Target, a SnoaL-like domain-containing protein from Actinomycetes: MTPSEIFDSMRARWLANLPTCEADSLADDVVIETPFAAPGRPTRTEGKQRVLEYTQAGRAVFPVRFDDCRNVVVHETADPEVIVVEYELVGTHTATGVTASAPFIGVLRTRDGKLAHWREYQHTLAIAQAVGQA

Starting binder, a nanobody (VHH): QVQLVESGGGVVQAGGSLRLSCAASGSTLSKHSNAWYRQAPGNVRRLVAAINFKYNIINYEDSVRGRFTISRDNAENTVSLQMNSLKPEDTAIYYCNVLDNEGFLDPPISSWGQGTQVTVSS

Folding the sequences together gives this model.
Amino acid sequence: MTPSEIFDSMRARWLANLPTCEADSLADDVVIETPFAAPGRPTRTEGKQRVLEYTQAGRAVFPVRFDDCRNVVVHETADPEVIVVEYELVGTHTATGVTASAPFIGVLRTRDGKLAHWREYQHTLAIAQAVGQA
Amino acid sequence: QVQLVESGGGVVQAGGSLRLSCAASGSTLSKHSNAWYRQAPGNVRRLVAAINFKYNIINYEDSVRGRFTISRDNAENTVSLQMNSLKPEDTAIYYCNVLDNEGFLDPPISSWGQGTQVTVSS
């Protein structure tokens, strides 16, 4: 899979209320990073098993259902295995029914057609506000 | 870091029941979401059930829905998994963990314990 195809799969899974990643799409040594994570929260997860554990957990307990992933802009780089993607996730809080959105930037690297690195820059304040509106 | 101890595993015939328990030491479970995972031989550890107590959200893997029930006892600081109508494919090591209530890509907060073995004979 190309970097864009992997992002398209992640987007489709978010909208289907599924975990971000599936095992077949991940390199064994995959890394996920969230550099803008709130203080005290982890910024790096390494390895296929840990990534699968975390993305399943996040989907299962996160109080927001994703309704749309819009304003997608894919920037190709000089490295054909690397893209930068801008996107906006729209979600509805499962307890309150309130809808909110937040913009994101992701840097996505593949190796041998699999996700090797995903670095997601989150709008942390907007996410905290959307979750806390419950 | 919160340490968790799983118990209640064993060998049971298909159609039987087991109740797993997960106890925390050094901290309370009441501030967090909780989950049970399982790992069959040769497979990755996968989520079975999760509960977000803050927002009253409970989720189950499709293959266990209607058969397994996750619950929490705040007075005893424990999380339980009631497993009914057990099948051979439920055979695995079962682990519990503590999750952030508000994270989407956040890792489990506690370290993984040894788990508790569940074996379902046909």
């Amino acid at each position: 899979m190309t970097p864009s195809e992997i992002f398209d799969s992640m987007r489709a899974r978010w909208l289907a209320n599924l975990p971000t990643c599936e095992a077949d799409s991940l390199a064994d040594d995959v890394v996920i990073e969230t550099p803008f994570a709130a203080p005290g929260r982890p910024t790096r997860t390494e390895g296929k098993q840990r990534v699968l554990e975390y993305t399943q957990a996040g989907r299962a307990v996160f109080p927001v259902r994703f309704d749309d992933c819009r304003n997608v802009v894919v920037h190709e780089t000089a490295d054909p295995e690397v893209i930068v993607v801008e996107y906006e996730l729209v979600g509805t809080h499962t307890a309150t029914g309130v809808t909110a959105s937040a913009p994101f930037i992701g840097v996505l690297r593949t190796r041998d057609g699999k996700l090797a690195h995903w670095r997601e820059y989150q709008h942390t304040l907007a996410i905290a506000q959307a979750v806390g509106q419950a | 870091q919160v340490q968790l101890v799983e118990s209640g595993g064993g060998v049971v015939q298909a159609g039987g029941s087991l109740r797993l328990s997960c106890a925390a030491s050094g901290s309370t479970l009441s501030k967090h979401s909780n989950a049970w995972y399982r790992q069959a031989p040769g497979n990755v550890r996968r989520l079975v059930a999760a509960i977000n107590f803050k927002y009253n959200i409970i989720n189950y893997e499709d293959s266990v829905r209607g058969r397994f029930t996750i619950s929490r006892d705040n007075a005893e600081n424990t999380v339980s998994l009631q497993m009914n109508s057990l099948k051979p494919e439920d055979t695995a090591i079962y682990y519990c963990n503590v999750l952030d209530n508000e994270g989407f890509l956040d890792p489990p907060i506690s370290s993984w314990g040894q788990g508790t073995q569940v074996t379902v004979s046909s």

The site combined a helical stretch of the target, from Glu53 to Val61, with loops bearing Arg41 and Pro63 and an aromatic patch around Trp14, Phe62 and Phe66. The nanobody met it with framework residues and its binding loops, chiefly CDR2 and CDR3. Both chains are numbered sequentially, without an antibody numbering scheme. All structures and outcomes here were computed from models of the interface, not measured. Each design was made from, and compared with, the running best.

Phenylalanine in place of Asn101 and glutamate in place of Ser110, both in CDR3, increased predicted affinity. Asn101 had only grazed the target, whereas the ring lay against its Ala57, Gly58 and Val61, whose small side chains leave room for a nonpolar partner. Glu110 formed a salt bridge with target Arg50, where serine had made no lasting contact. Either mutation could have supplied the gain, and both were carried forward.

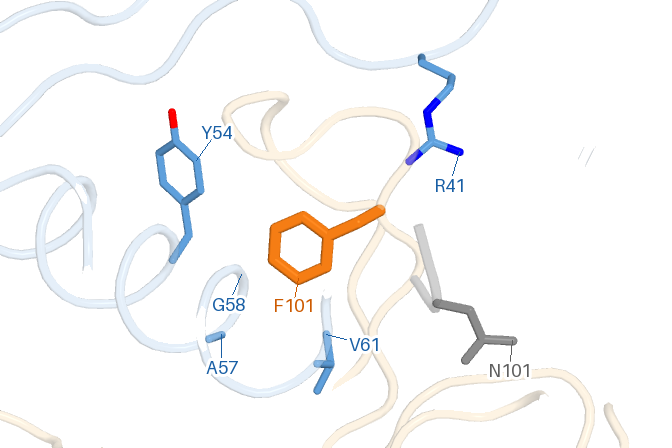
Phenylalanine in place of Asn101 near target Ala57, Gly58 and Val61, with the old binder laid onto the new pose; the old side chain is gray, the new one orange and the target's residues blue. The close-ups each come from a single predicted structure, whose polar contacts are dashed; some don't hold up in repeat predictions, and the text doesn't count them.

With leucine in place of Tyr55 in CDR2 and glycine in place of Phe101, predicted affinity decreased sharply. Tyr55 had rested on target Pro63, His93 and Ala95 and hydrogen-bonded to the backbone of Val131; leucine kept only Pro63. Glycine gave up the contacts with the helix. Both losses plausibly mattered.

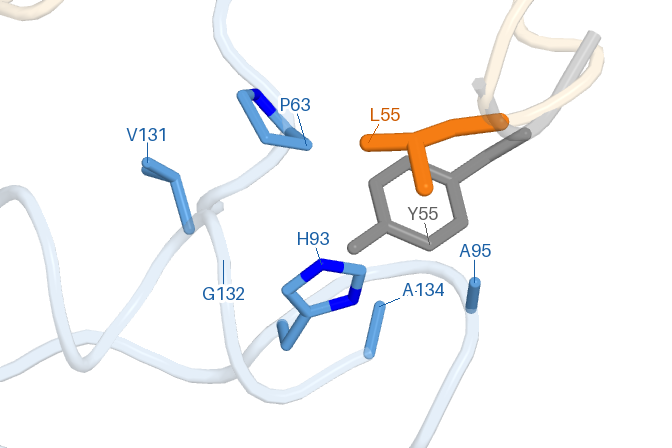
Leucine in place of Tyr55, with target Pro63, His93, Ala95 and Val131.

Histidine in place of the binder's Phe104, in CDR3, left predicted affinity about the same. It retained target Phe62 and Phe66, exchanged Gly58 and Arg59 for neighbours including Trp14 and Leu89, and hydrogen-bonded to Glu120. The cost of burying a more polar ring may have offset the new bond. Phenylalanine stayed.

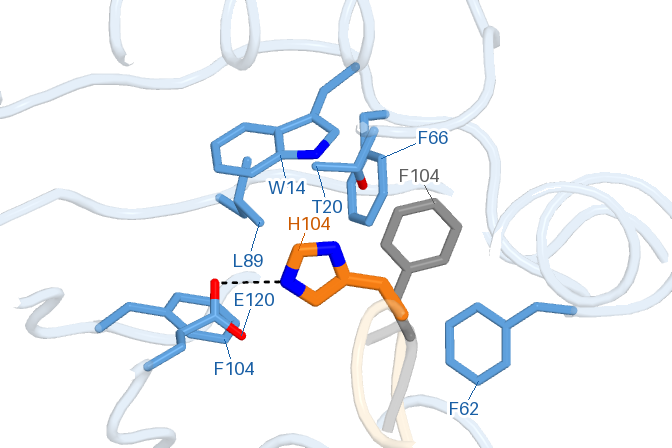
Histidine in place of the binder's Phe104, among target Trp14, Phe62, Phe66, Leu89 and Glu120.

Predicted affinity decreased with histidine in place of the binder's Phe104 and aspartate in place of Pro108. The pose shifted, and histidine left the aromatic patch for target Pro42 and Tyr54. Asp108 lost the proline's contact with Tyr54 and found no replacement. Since histidine alone had been tolerated, the aspartate or the combination was probably responsible.

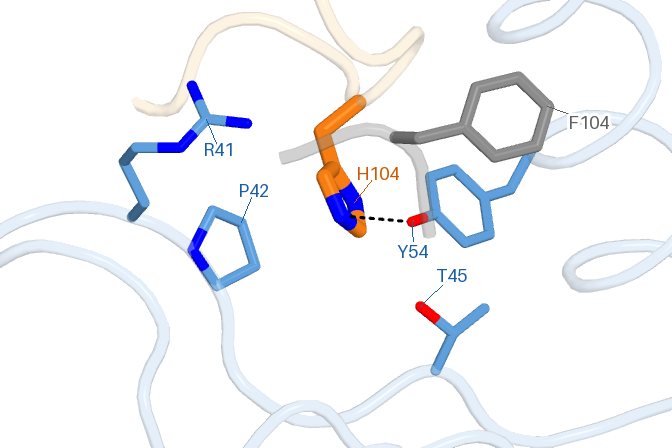
Histidine in place of the binder's Phe104 near target Pro42 and Tyr54, with the old binder laid onto the new pose.

Tryptophan in place of Gly103, in CDR3, increased predicted affinity. Glycine had merely brushed target Phe62 and Ile127. The indole reached into a pocket lined by those residues and the target's Phe66, Leu89, Phe104 and Gln122, and hydrogen-bonded to Glu120. A large ring with its own hydrogen-bond donor appeared to suit a greasy cavity containing an acid. This design became the running best.

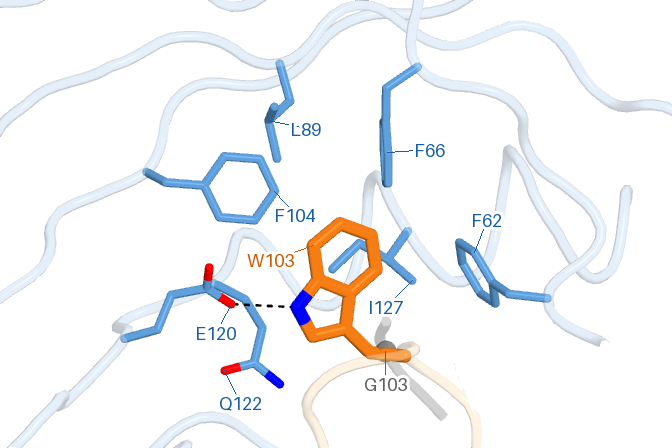
Tryptophan in place of Gly103, among target Phe62, Phe66, Leu89, Phe104, Glu120 and Ile127.

Lysine in place of Glu110 caused a large decrease in predicted affinity. The salt bridge with target Arg50 disappeared, and lysine found no stable partner. Putting a positive charge near arginine probably added repulsion to the lost attraction.

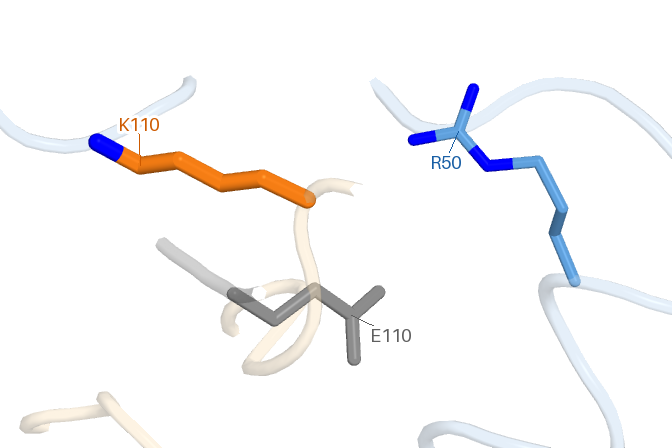
Lysine in place of Glu110, with target Arg50.

With arginine in place of Tyr55 and isoleucine in place of Leu99 in CDR3, predicted affinity decreased steeply. Isoleucine touched target Ala57 as leucine had, but arginine kept none of the tyrosine's contacts, and the binder's Asn52 lost its hydrogen bond to the backbone of target Val61. This suggested position 55 as the main cause, although neither mutation was tested alone.

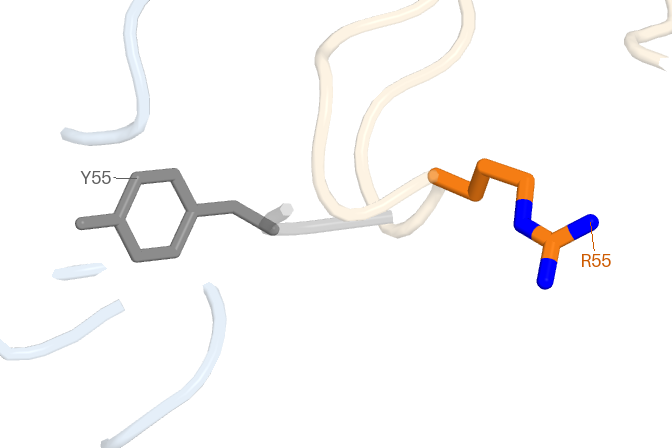
Arginine in place of Tyr55, with the old binder laid onto the new pose and no target residue close enough to be drawn.

Asparagine in place of Asp100, in CDR3, decreased predicted affinity substantially. The backbone hydrogen bond to target Arg41 survived, but the salt bridge to that residue did not. The side chains are nearly identical in size, so the missing charge was the likeliest explanation.

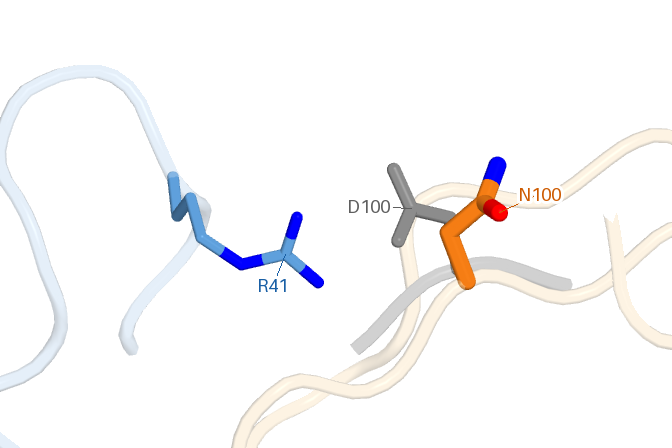
Asparagine in place of Asp100, with target Arg41.

Predicted affinity increased with phenylalanine in place of Leu99. Leucine had reached only target Ala57, whereas the ring spanned Ala57 and Val61. Covering more of this nonpolar helix face apparently outweighed the loss of framework hydrogen bonds to the backbone of target Glu53 and Gln56. Phe99 joined the running best.

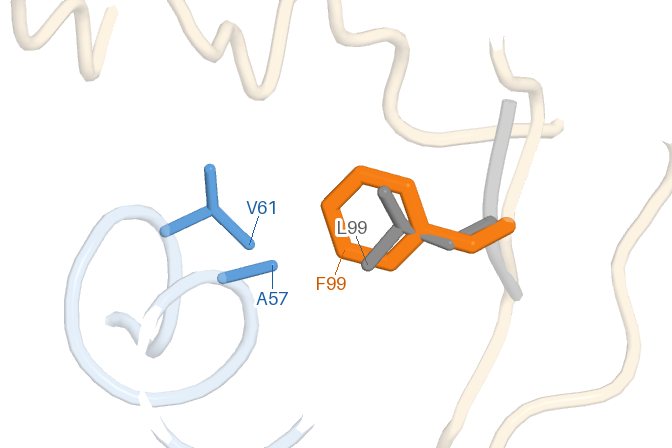
Phenylalanine in place of Leu99, with target Ala57 and Val61.

Arginine in place of Asn52, in CDR2, brought a large decrease in predicted affinity. It preserved both the contact with target Val61 and the hydrogen bond to its backbone, and also reached Pro63, so the contacts did not explain the result. A long, charged side chain may have been costly against this nonpolar surface.

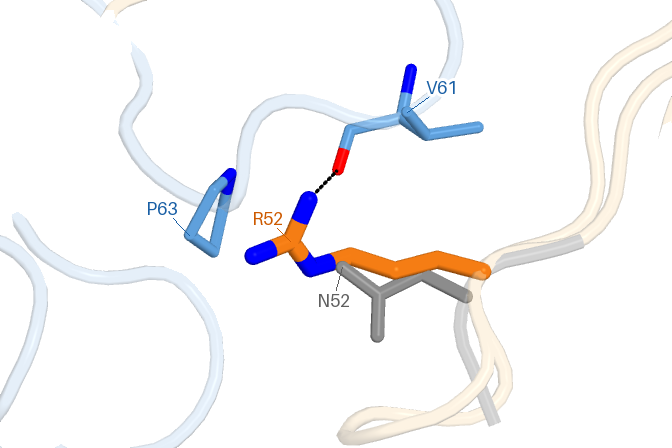
Arginine in place of Asn52, with target Val61 and Pro63.

With tyrosine in place of Leu105, in CDR3, predicted affinity was essentially unchanged. Leucine had touched target Thr20 and made a backbone hydrogen bond to Tyr54. Tyrosine lost that bond but added Trp14 and Thr55 and hydrogen-bonded to Glu120, while the binder's Trp103 lost its own bond to that acid. The exchanges seemed to cancel, and leucine was kept.

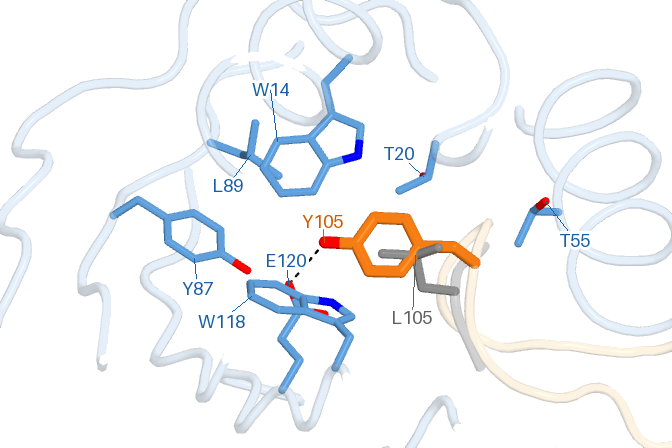
Tyrosine in place of Leu105, with target Trp14, Thr20, Thr55 and Glu120.

Tyrosine in place of both Phe101 and Leu105 decreased predicted affinity. Tyr105 made the same contacts as it had alone, which implicated position 101. There, tyrosine hydrogen-bonded to the backbone of target Gly58 but no longer lay against Val61 and Phe62. Accommodating the hydroxyl apparently cost more in nonpolar contact than the bond returned.

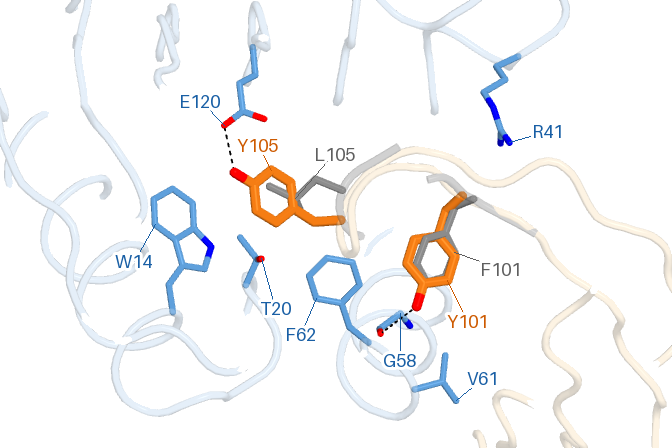
Tyrosine in place of both Phe101 and Leu105, with target Trp14, Thr20, Gly58, Val61, Phe62 and Glu120.

Predicted affinity decreased with arginine in place of Pro108, in CDR3. Arginine still touched target Tyr54 and added Pro42, so its own contacts gave no clear reason. However, the binder's Leu105 lost its backbone hydrogen bond to Tyr54, hinting that the rigid proline had helped shape the loop.

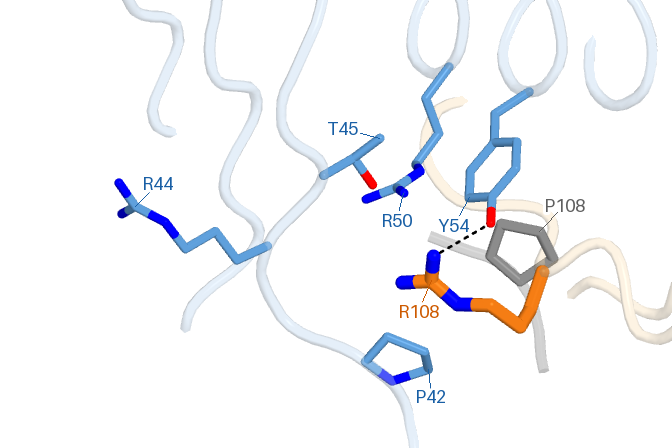
Arginine in place of Pro108, with target Pro42, Arg44, Arg50 and Tyr54.

Tyrosine in place of Trp103, together with glycine in place of Leu105, decreased predicted affinity markedly. The pose changed, and of the target's pocket residues tyrosine retained only Ile127, with a new backbone hydrogen bond to Gln133. Glycine lost the contacts with target Thr20 and Tyr54. The emptied pocket was a likely cause, but the mutations' shares could not be separated.

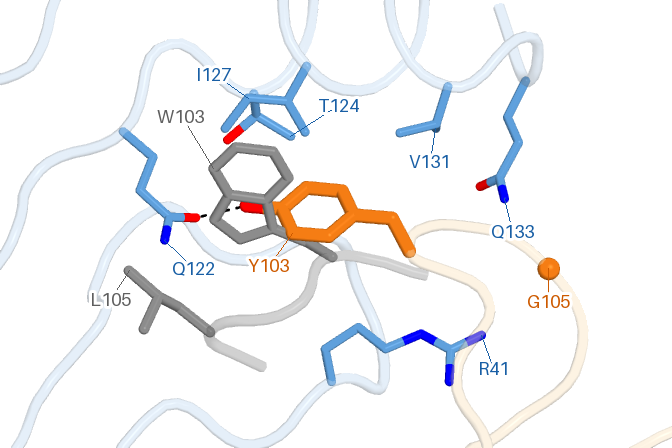
Tyrosine in place of Trp103 and glycine in place of Leu105 near target Arg41, Ile127 and Gln133, with the old binder laid onto the new pose.

With valine in place of Asn52 and tyrosine in place of Pro107, predicted affinity decreased greatly, and the complex could not be modelled with confidence. Valine lacks the amide suited to bonding with the backbone of target Val61. Tyrosine is much bulkier than the proline that had nestled against target Pro42, Thr43 and Arg44. Without a reliable structure, either explanation remained conjecture.

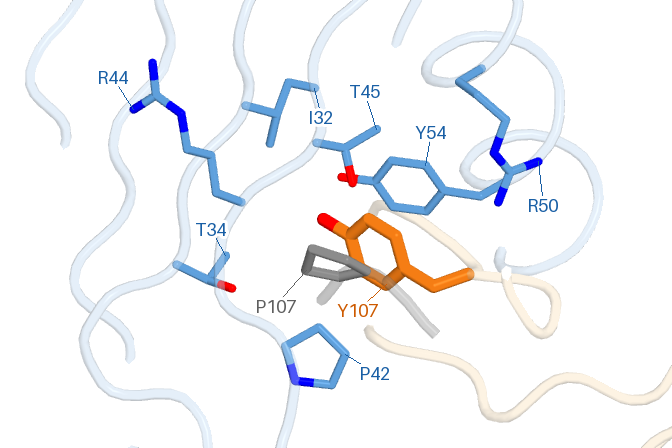
Tyrosine in place of Pro107 near target Pro42, Arg44 and Tyr54, with the variant laid onto the earlier design's pose.

Glycine in place of Leu105 and glutamate in place of Asp106 produced a large decrease in predicted affinity. The binder shifted, and neither new residue held on to the target. The leucine's contacts were lost, as were the aspartate's hydrogen bonds to target Thr34 and Gln122. Both designs containing Gly105 had changed pose, suggesting a loosened loop, though each carried another mutation.

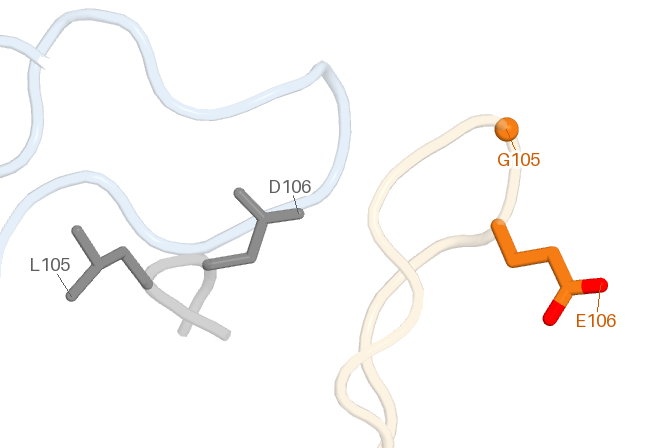
Glycine in place of Leu105 and glutamate in place of Asp106, with the old binder laid onto the new pose and no target residue close enough to be drawn.

Predicted affinity held roughly steady with leucine in place of Phe99 and isoleucine in place of Phe101. Leucine lost target Val61, but isoleucine preserved the contacts with Gly58, Val61 and Phe62, and the binder's Ser33 regained Val61. Position 101 thus seemed to need nonpolar bulk more than aromaticity. The running best kept both phenylalanines.

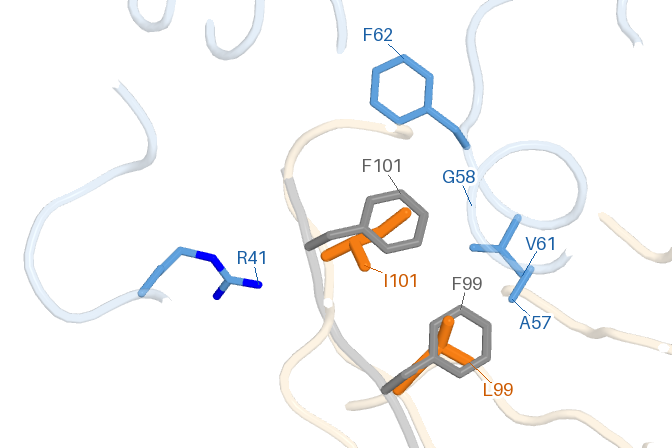
Leucine in place of Phe99 and isoleucine in place of Phe101, with target Ala57, Gly58, Val61 and Phe62.

Glycine in place of Pro108 decreased predicted affinity. It lost target Tyr54 and only skimmed Arg41 and Pro42, while the binder's Pro107 slipped away from target Thr43 and Arg44. Together with the aspartate and arginine designs, this suggested that proline served as a brace for CDR3.

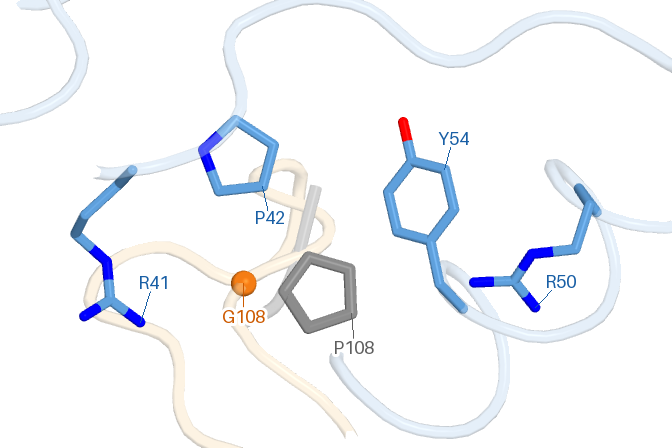
Glycine in place of Pro108, with target Arg41, Pro42 and Tyr54.

The best design overall carried Phe99, Phe101, Trp103 and Glu110. Its interface was modelled with confidence, and its predicted affinity was far higher than that of the starting nanobody.

Its sequence: QVQLVESGGGVVQAGGSLRLSCAASGSTLSKHSNAWYRQAPGNVRRLVAAINFKYNIINYEDSVRGRFTISRDNAENTVSLQMNSLKPEDTAIYYCNVFDFEWFLDPPIESWGQGTQVTVSS

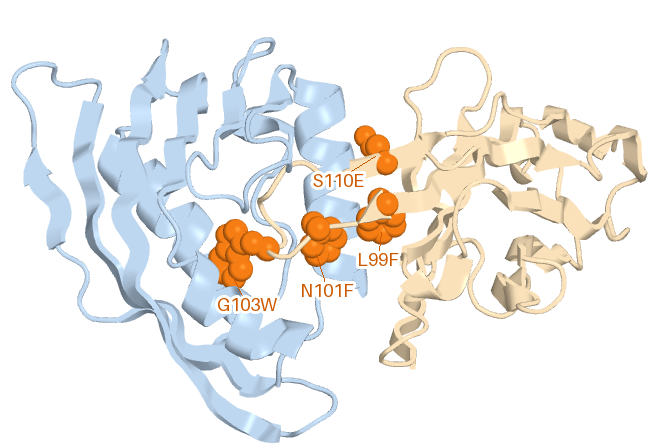
The whole final complex, with the target pale blue, the binder pale orange and the side chains that differ from the start as orange spheres.

The predictions favored a CDR3 that filled the target's pocket and covered the adjoining helix. Tryptophan at binder position 103 suited the cavity around target Phe62, Phe66, Leu89 and Glu120. Nonpolar side chains at binder positions 99 and 101 suited target Ala57 to Phe62, with phenylalanine at both serving well and a leucine and isoleucine pair comparable. Binder position 104 accepted phenylalanine or histidine, and 105 leucine or tyrosine.

Around this core, the models favored acids at binder positions 110 and 100, which had paired with target Arg50 and Arg41 respectively, although the Asp100 bridge was not evident in the final model. They also favored keeping the binder's Asn52 against target Val61, Tyr55 against Pro63 and His93, and Pro108 against Tyr54. Support for the binder's Asp106 and Pro107 came only from paired mutations. The changes to avoid, by these predictions, were removing or reversing the charges at 100 and 110, arginine at 52, a hydroxyl at 101, and glycine or charged residues at 108, along with the combinations that replaced Tyr55 or put glycine at 101 or 105.